Mutating a nanobody against a Rhodospirillales hydrolase

The target is a Rhodospirillales metal-dependent hydrolase of the endonuclease/exonuclease/phosphatase family, or possibly one domain of it.

Target sequence: MTAPLKVISWNLWHRGGAVVGDLADLVEAERPDLLLMQEAKQPLESLVHFVGGTLHWQPMQRRVYGLAAWSPHDVESPYSVPLPVSPFPLRVPPRLAQLLFLDGIAFANVHLSHGQILNRRQLLAVAHATEGPTVIIGDCNAIGAIRIPDFVEVGPRSATHRLQTRLDRCLVRFLSCSGSRVLARGPSDHHPIEVLIEPKPRTTDRAAGAAPRHRATGSKVSVD

Its site combines hydrophobic residues (V19, V20, P43, F50), an acidic helical stretch (D25, E28) and basic loop residues (R15, K41). The binder is a 120-residue nanobody, numbered sequentially along its chain. Nothing here is measured in a lab: structures and outcomes alike are computed predictions.

Starting nanobody: QLQLVESGGGLVQAGGSMRLSCAASGTGDIYLVGWHRQAPGKQRELVARITRRRIYYDDSVKGRFTISRDNTKNTVYLQMNSLKVEDTAVYYCAAFAFIDDNRDNEAFYWGQGTQVTVSS

Here is the predicted structure of the unmutated complex.
Amino acid sequence: MTAPLKVISWNLWHRGGAVVGDLADLVEAERPDLLLMQEAKQPLESLVHFVGGTLHWQPMQRRVYGLAAWSPHDVESPYSVPLPVSPFPLRVPPRLAQLLFLDGIAFANVHLSHGQILNRRQLLAVAHATEGPTVIIGDCNAIGAIRIPDFVEVGPRSATHRLQTRLDRCLVRFLSCSGSRVLARGPSDHHPIEVLIEPKPRTTDRAAGAAPRHRATGSKVSVD
Amino acid sequence: QLQLVESGGGLVQAGGSMRLSCAASGTGDIYLVGWHRQAPGKQRELVARITRRRIYYDDSVKGRFTISRDNTKNTVYLQMNSLKVEDTAVYYCAAFAFIDDNRDNEAFYWGQGTQVTVSS
Repeated sequence: MTAPLKVISWNLWHRGGAVVGDLADLVEAERPDLLLMQEAKQPLESLVHFVGGTLHWQPMQRRVYGLAAWSPHDVESPYSVPLPVSPFPLRVPPRLAQLLFLDGIAFANVHLSHGQILNRRQLLAVAHATEGPTVIIGDCNAIGAIRIPDFVEVGPRSATHRLQTRLDRCLVRFLSCSGSRVLARGPSDHHPIEVLIEPKPRTTDRAAGAAPRHRATGSKVSVD
Repeated sequence: QLQLVESGGGLVQAGGSMRLSCAASGTGDIYLVGWHRQAPGKQRELVARITRRRIYYDDSVKGRFTISRDNTKNTVYLQMNSLKVEDTAVYYCAAFAFIDDNRDNEAFYWGQGTQVTVSS
């Protein structure tokens, strides 16, 4: 494959935001290799009846929503990565990251906590869940620059939320990003973000196409 | 609750035309509608899809089939022209709708199907 992988991330806004028809339109218009969604809820898995491909939905504890991944490619069931918890776990349910593999690259779909110390700890936990070429992408709820060892922040620099903040981020390890943009917001309070990831690792001798398999600590969830 | 009722199927000669209808009973608007078909021994496949903004056709039917919507009747149509024997299948309507006009309460429905038989 000589073309970059097109990866789109979108927080759908589970309360009246983006619905399955908006996702079908986005897939048709943009034809991504991977669409990663936060605040996704059922009946989202019925999307495949209209756009084909594979869809994996993964609920978050004590929430009506969770994480979802769609691809036109045959993508295996993702792993769950449990994230560091709030000091108030009875009031703030734990979060997880969704970790999946395509073309030997680990993709971590994230919807991080609002606290800036906590969401950085959560990013570190995701970074340590894989060893090879990795993309961390999603709603990071981050303010300011993100600095994680071995990762470079890529992705669009303009606002990604209706309140003119840049909450949706992308970080890469051992990979290059050849382009990025913020897409039209639609009915969500977040914009989709798009990144173009070069399919070959930038700086490692590890074979392309081998999926990193260790350091994944969560359980797999299938939405089939 | 909402039901999808397909109609318009039957027997037609190759080269002929037929129009299928998918009527939604109940309140509220269907907003994403697709026509699927399942030939004997094959998997169900999407034929055409219509949203509020976009229309899609499978390559096997482009230029021959047209999907359209009549919002006054809450009905979606599939006009099938230049029919071929390989178009023989059970045709199913599928749709997403909002329960009780609540955008937070989305549901997905299949119709019962209508047989289309194209004879040579």

Each step mutates the template, meaning the best design so far.

Step 1 combines A94→I and R103→Y in CDR3. Binder A94 rests against target F50, while R103 hydrogen-bonds to the backbone of target G16 and G17 and forms a salt bridge with D22. Against the template, the pair likely loses on predicted binding, by a lot. The variant has no reliable placement on the target and is dropped. Crowding at F50 or losing arginine's polar contacts could each be responsible.

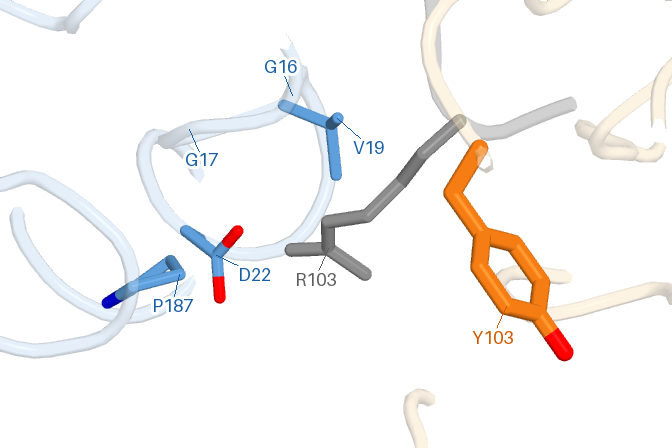
R103→Y near target G16, G17, V19 and D22, with the old side chain gray, the new one orange and target residues blue. These views use one predicted model apiece and draw its polar contacts as dashes; the discussion ignores those that don't recur across predictions.

Step 2 makes R49→F in CDR2 and E106→W in CDR3. Binder R49 forms a salt bridge with target E28, lies against F50 and hydrogen-bonds to its backbone; E106 touches target V19 and P43. Once both are in the sequence, predicted affinity is far lower, so the template stays. No dependable complex emerges. Phenylalanine cannot replace arginine's polar bonds, but the bulky tryptophan may also be to blame.

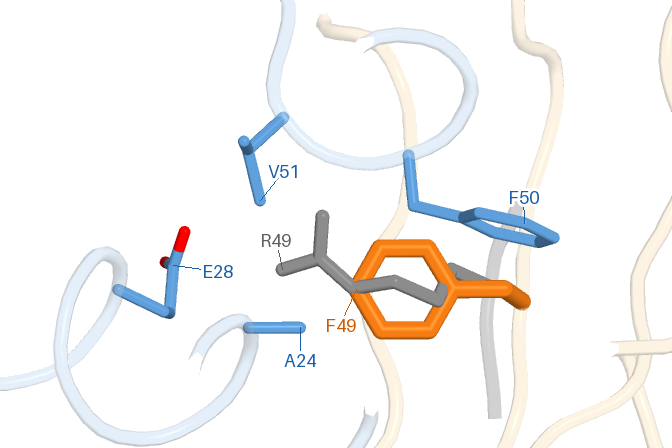
R49→F overlaid on the template's pose, near target A24, E28, F50 and V51.

Step 3 pairs R53→K in CDR2 with D104→K in CDR3. Binder R53 only grazes target D25. Binder D104 touches target R15, hydrogen-bonds to the G16 backbone, and holds K41 through a salt bridge and a backbone hydrogen bond. Honestly, this mutant looks like an improvement in predicted binding, and it becomes the template.

K53 now rests against target D25, while K104 touches G16 and keeps the backbone bond to K41. Binder Y31 gains a hydrogen bond to the target G21 backbone, although R103 loses its bonds to G16 and G17. The K41 salt bridge seems dispensable, but neither mutation can take the credit alone.

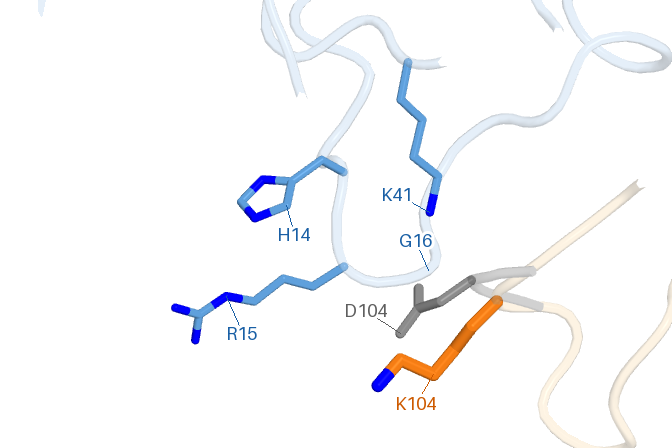
D104→K beside target H14, R15, G16 and K41.

Step 4 is E106→S. In the current template, this glutamate touches target V19, V20 and P43 and hydrogen-bonds to the V20 backbone. With serine in place, predicted binding rises, and the mutation is carried forward. S106 touches only P43, and binder Y31 loses its new hydrogen bond, but binder L32, H36 and T51 gain contact with target G21, F50 and D25, respectively. A smaller residue may let the surrounding interface settle closer.

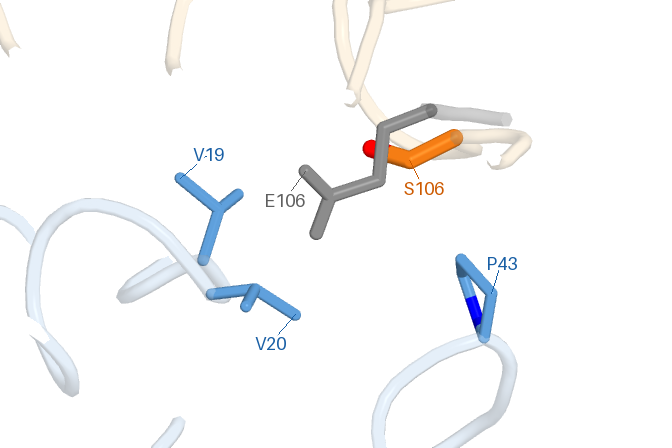
E106→S beside target V19, V20 and P43.

Step 5 is R52→D, at a CDR2 residue with no consistent target contact. The computed binding call is greatly weakened relative to the template, so R52 stays. The variant cannot be placed with confidence, and direct contacts don't explain why. The charge reversal might disturb the loop, or make it less compatible with the target's acidic helix.

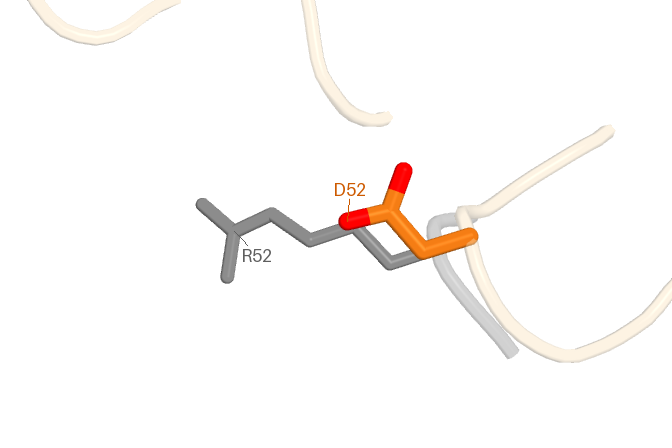
R52→D, with no target residue close enough to draw.

Step 6 combines T51→Q in CDR2 with S106→Y. Binder T51 touches and hydrogen-bonds to target D25, and S106 sits against target P43. For the modelled complex, this is a strongly affinity-reducing change, and it is discarded. There is no trustworthy pose to inspect. Glutamine may be too long to reproduce threonine's bond, tyrosine may crowd P43, or both.

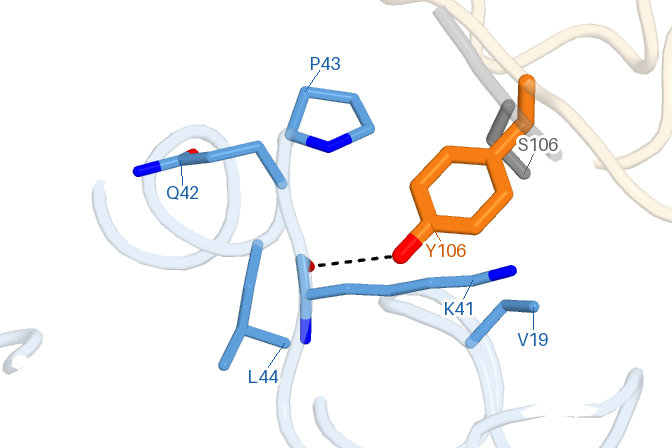
S106→Y near target V19, K41, Q42, P43 and L44.

Step 7 is F96→M in CDR3, where the ring lies among target V20, P43, S46 and F50. Against the template, methionine likely wins on predicted binding, and it is kept. M96 reaches the same target residues, while a close approach between the positive charges of binder K104 and target R15 disappears. A flexible hydrophobic chain plausibly fits this patch better than a rigid ring, even though binder H36 and F108 give up some contact.

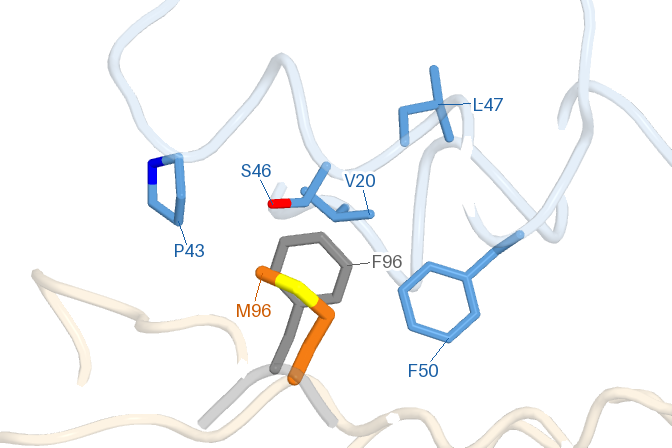
F96→M among target V20, P43, S46, L47 and F50.

Step 8 is I30→V, at a CDR1 position that makes no lasting contact with the target. Once valine is in the sequence, expected affinity is essentially unchanged, and the template keeps I30. Valine doesn't engage the target either, so the trimmed carbon probably matters little to the interface.

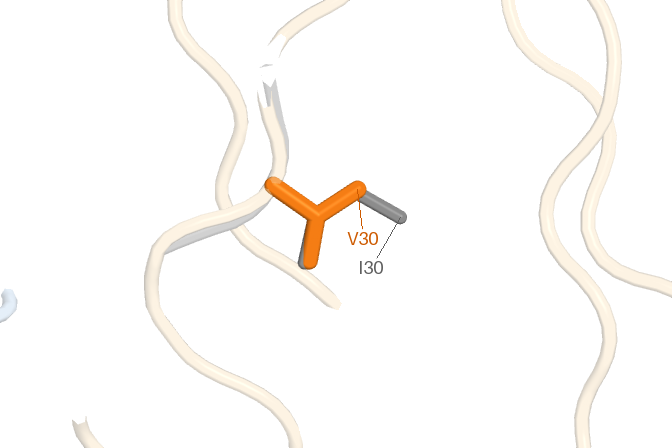
I30→V, with no target residue within drawing distance.

Step 9 makes R49→E and S106→H. Binder R49 links target E28 and F50, and S106 touches target P43. Honestly, the mutant looks like a big step backward in predicted binding, and it is dropped. No convincing bound arrangement appears. Glutamate would face the like charge of E28, a plausible cause, but as in step 2, position 106 changes too and clouds the attribution.

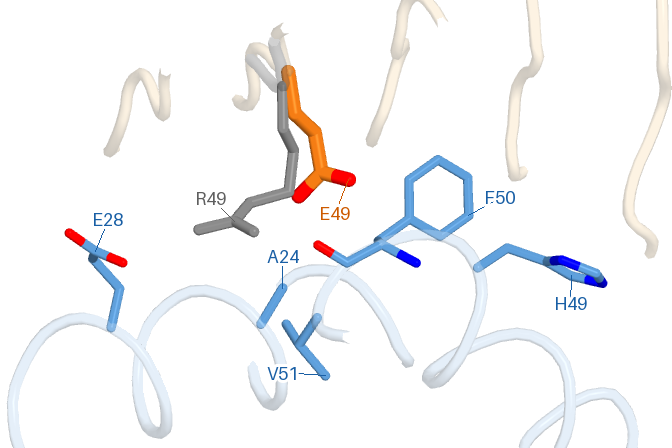
R49→E overlaid on the template's pose, near target A24, E28, H49 and F50.

Step 10 makes K104→E and S106→E. Binder K104 touches target R15 and G16 and has a backbone hydrogen bond to K41; S106 meets target P43. With both glutamates in place, modelled binding stays about level, and the template stands. E104 keeps lysine's contacts, while E106 regains target V19 and V20, including the backbone bond. Binder M96 loses contact with P43. The mutations could each be neutral here, or their effects could cancel.

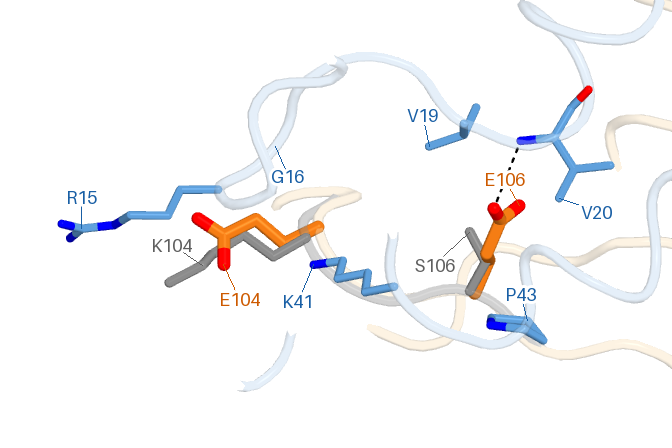
K104→E and S106→E with target R15, G16, V19, V20, K41 and P43.

Step 11 is R54→T in CDR2, where arginine lies along target D25, E28 and A29. The predicted binding call is roughly unchanged, so R54 remains. Threonine touches D25 and E28 and adds a hydrogen bond to D25, which may make up for its shorter reach and missing charge.

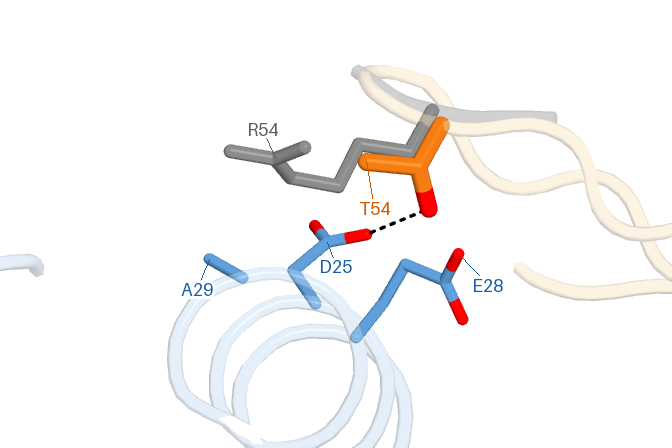
R54→T beside target D25, E28 and A29.

Step 12 is M96→E, replacing the methionine that contacts target V20, P43, S46 and F50. For the binder in complex, this is predicted to be a sharply affinity-reducing change, and M96 stays. Glutamate still touches V20 and F50 and even hydrogen-bonds to S46, but both it and binder S106 lose P43. Burying a charge in this hydrophobic patch probably costs much more than the hydrogen bond returns.

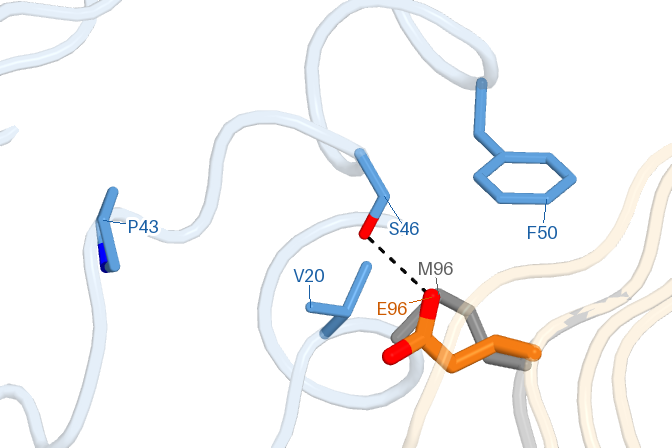
M96→E among target V20, P43, S46 and F50.

Step 13 combines G34→E in CDR1 with K53→I in CDR2. In this template, binder G34 just brushes target F50, and K53 has only marginal contact with target D25. Against the template, the pair likely loses heavily on predicted binding, and neither is kept. The binding geometry becomes uncertain. Glutamate may force bulk and charge against F50, while isoleucine removes a positive charge near D25; their effects can't be separated.

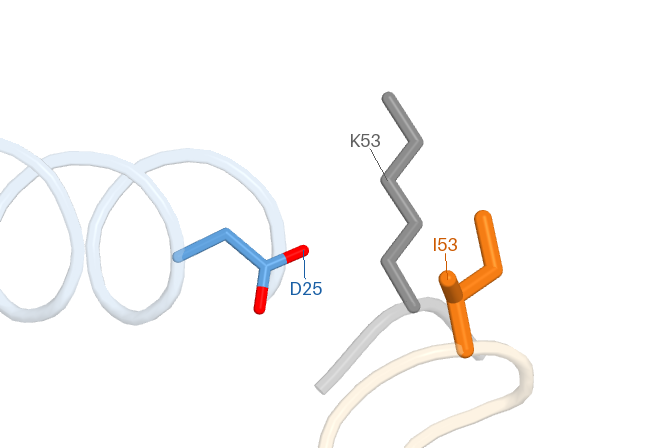
K53→I overlaid on the template's pose, beside target D25.

Step 14 is S106→M alone, at the serine touching target P43. Once methionine is in the sequence, predicted affinity is much lower, so serine stays. No reliable pose is found. Length alone can't explain this, since glutamate is tolerated here. Perhaps a long side chain fits only when it can hydrogen-bond to the target V20 backbone as glutamate does.

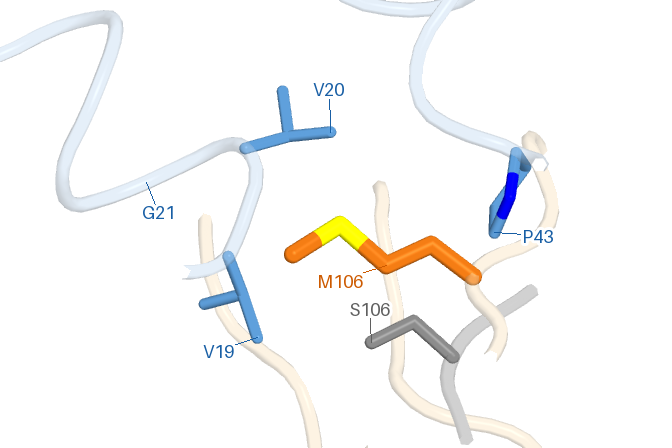
S106→M overlaid on the template's pose, near target V19, V20, G21 and P43.

Step 15 is Y56→A in CDR2, where tyrosine only skims target E28. Honestly, the mutant looks like a wash for predicted binding, and the template is unchanged. Alanine's contact with E28 is similarly faint, suggesting that the ring contributes little.

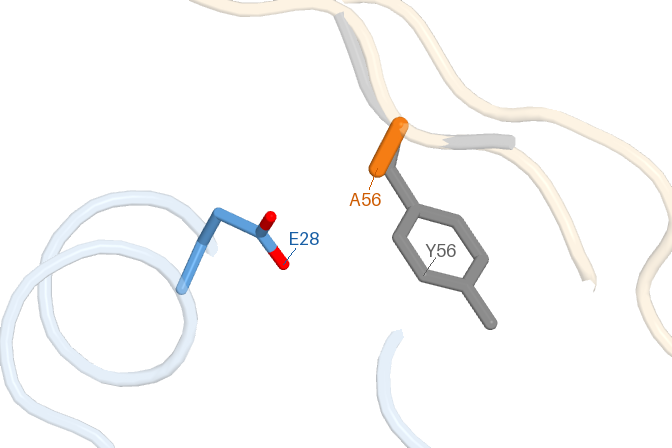
Y56→A near target E28.

The best design overall carries R53→K, F96→M, D104→K and E106→S. Its predicted binding is far better than the starting nanobody's, and its interface is modelled with confidence.

Final nanobody: QLQLVESGGGLVQAGGSMRLSCAASGTGDIYLVGWHRQAPGKQRELVARITRKRIYYDDSVKGRFTISRDNTKNTVYLQMNSLKVEDTAVYYCAAMAFIDDNRKNSAFYWGQGTQVTVSS

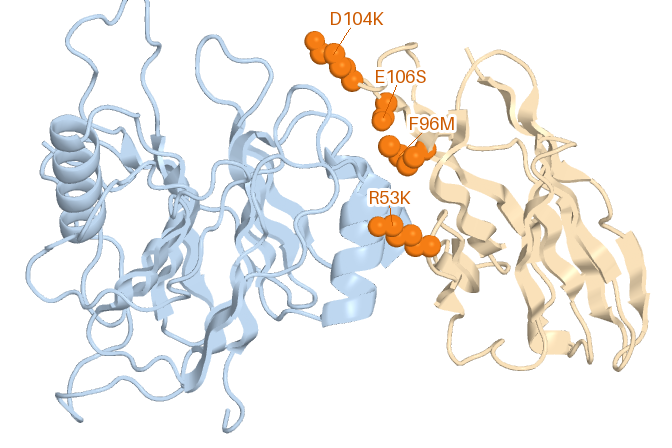
The final complex, with the target pale blue, the binder pale orange and side chains that differ from the start as orange spheres.

The predictions favor a binder that covers the target's hydrophobic patch with nonpolar side chains. Binder L32, L46, A94, M96 and F108 surround target F50, Y31 and F98 cover V19, and framework H36 and W110 meet H49, though most of these are never varied. At binder position 96, methionine does better than phenylalanine and far better than glutamate. Along the acidic helix, binder R49 and T51 supply polar partners for target E28 and D25, and look worth keeping, although each is only replaced as part of a pair.

At binder position 106, the predictions favor small, polar serine and tolerate glutamate. Position 104 keeps its backbone bond to target K41 with either charge, and positions 30, 54 and 56 accept the smaller residues tried. The things to avoid are a negative charge at 96 or 52, methionine at 106 and, on the weaker evidence of paired mutations, rings at 106 or extra bulk at 34 and 94 beside target F50.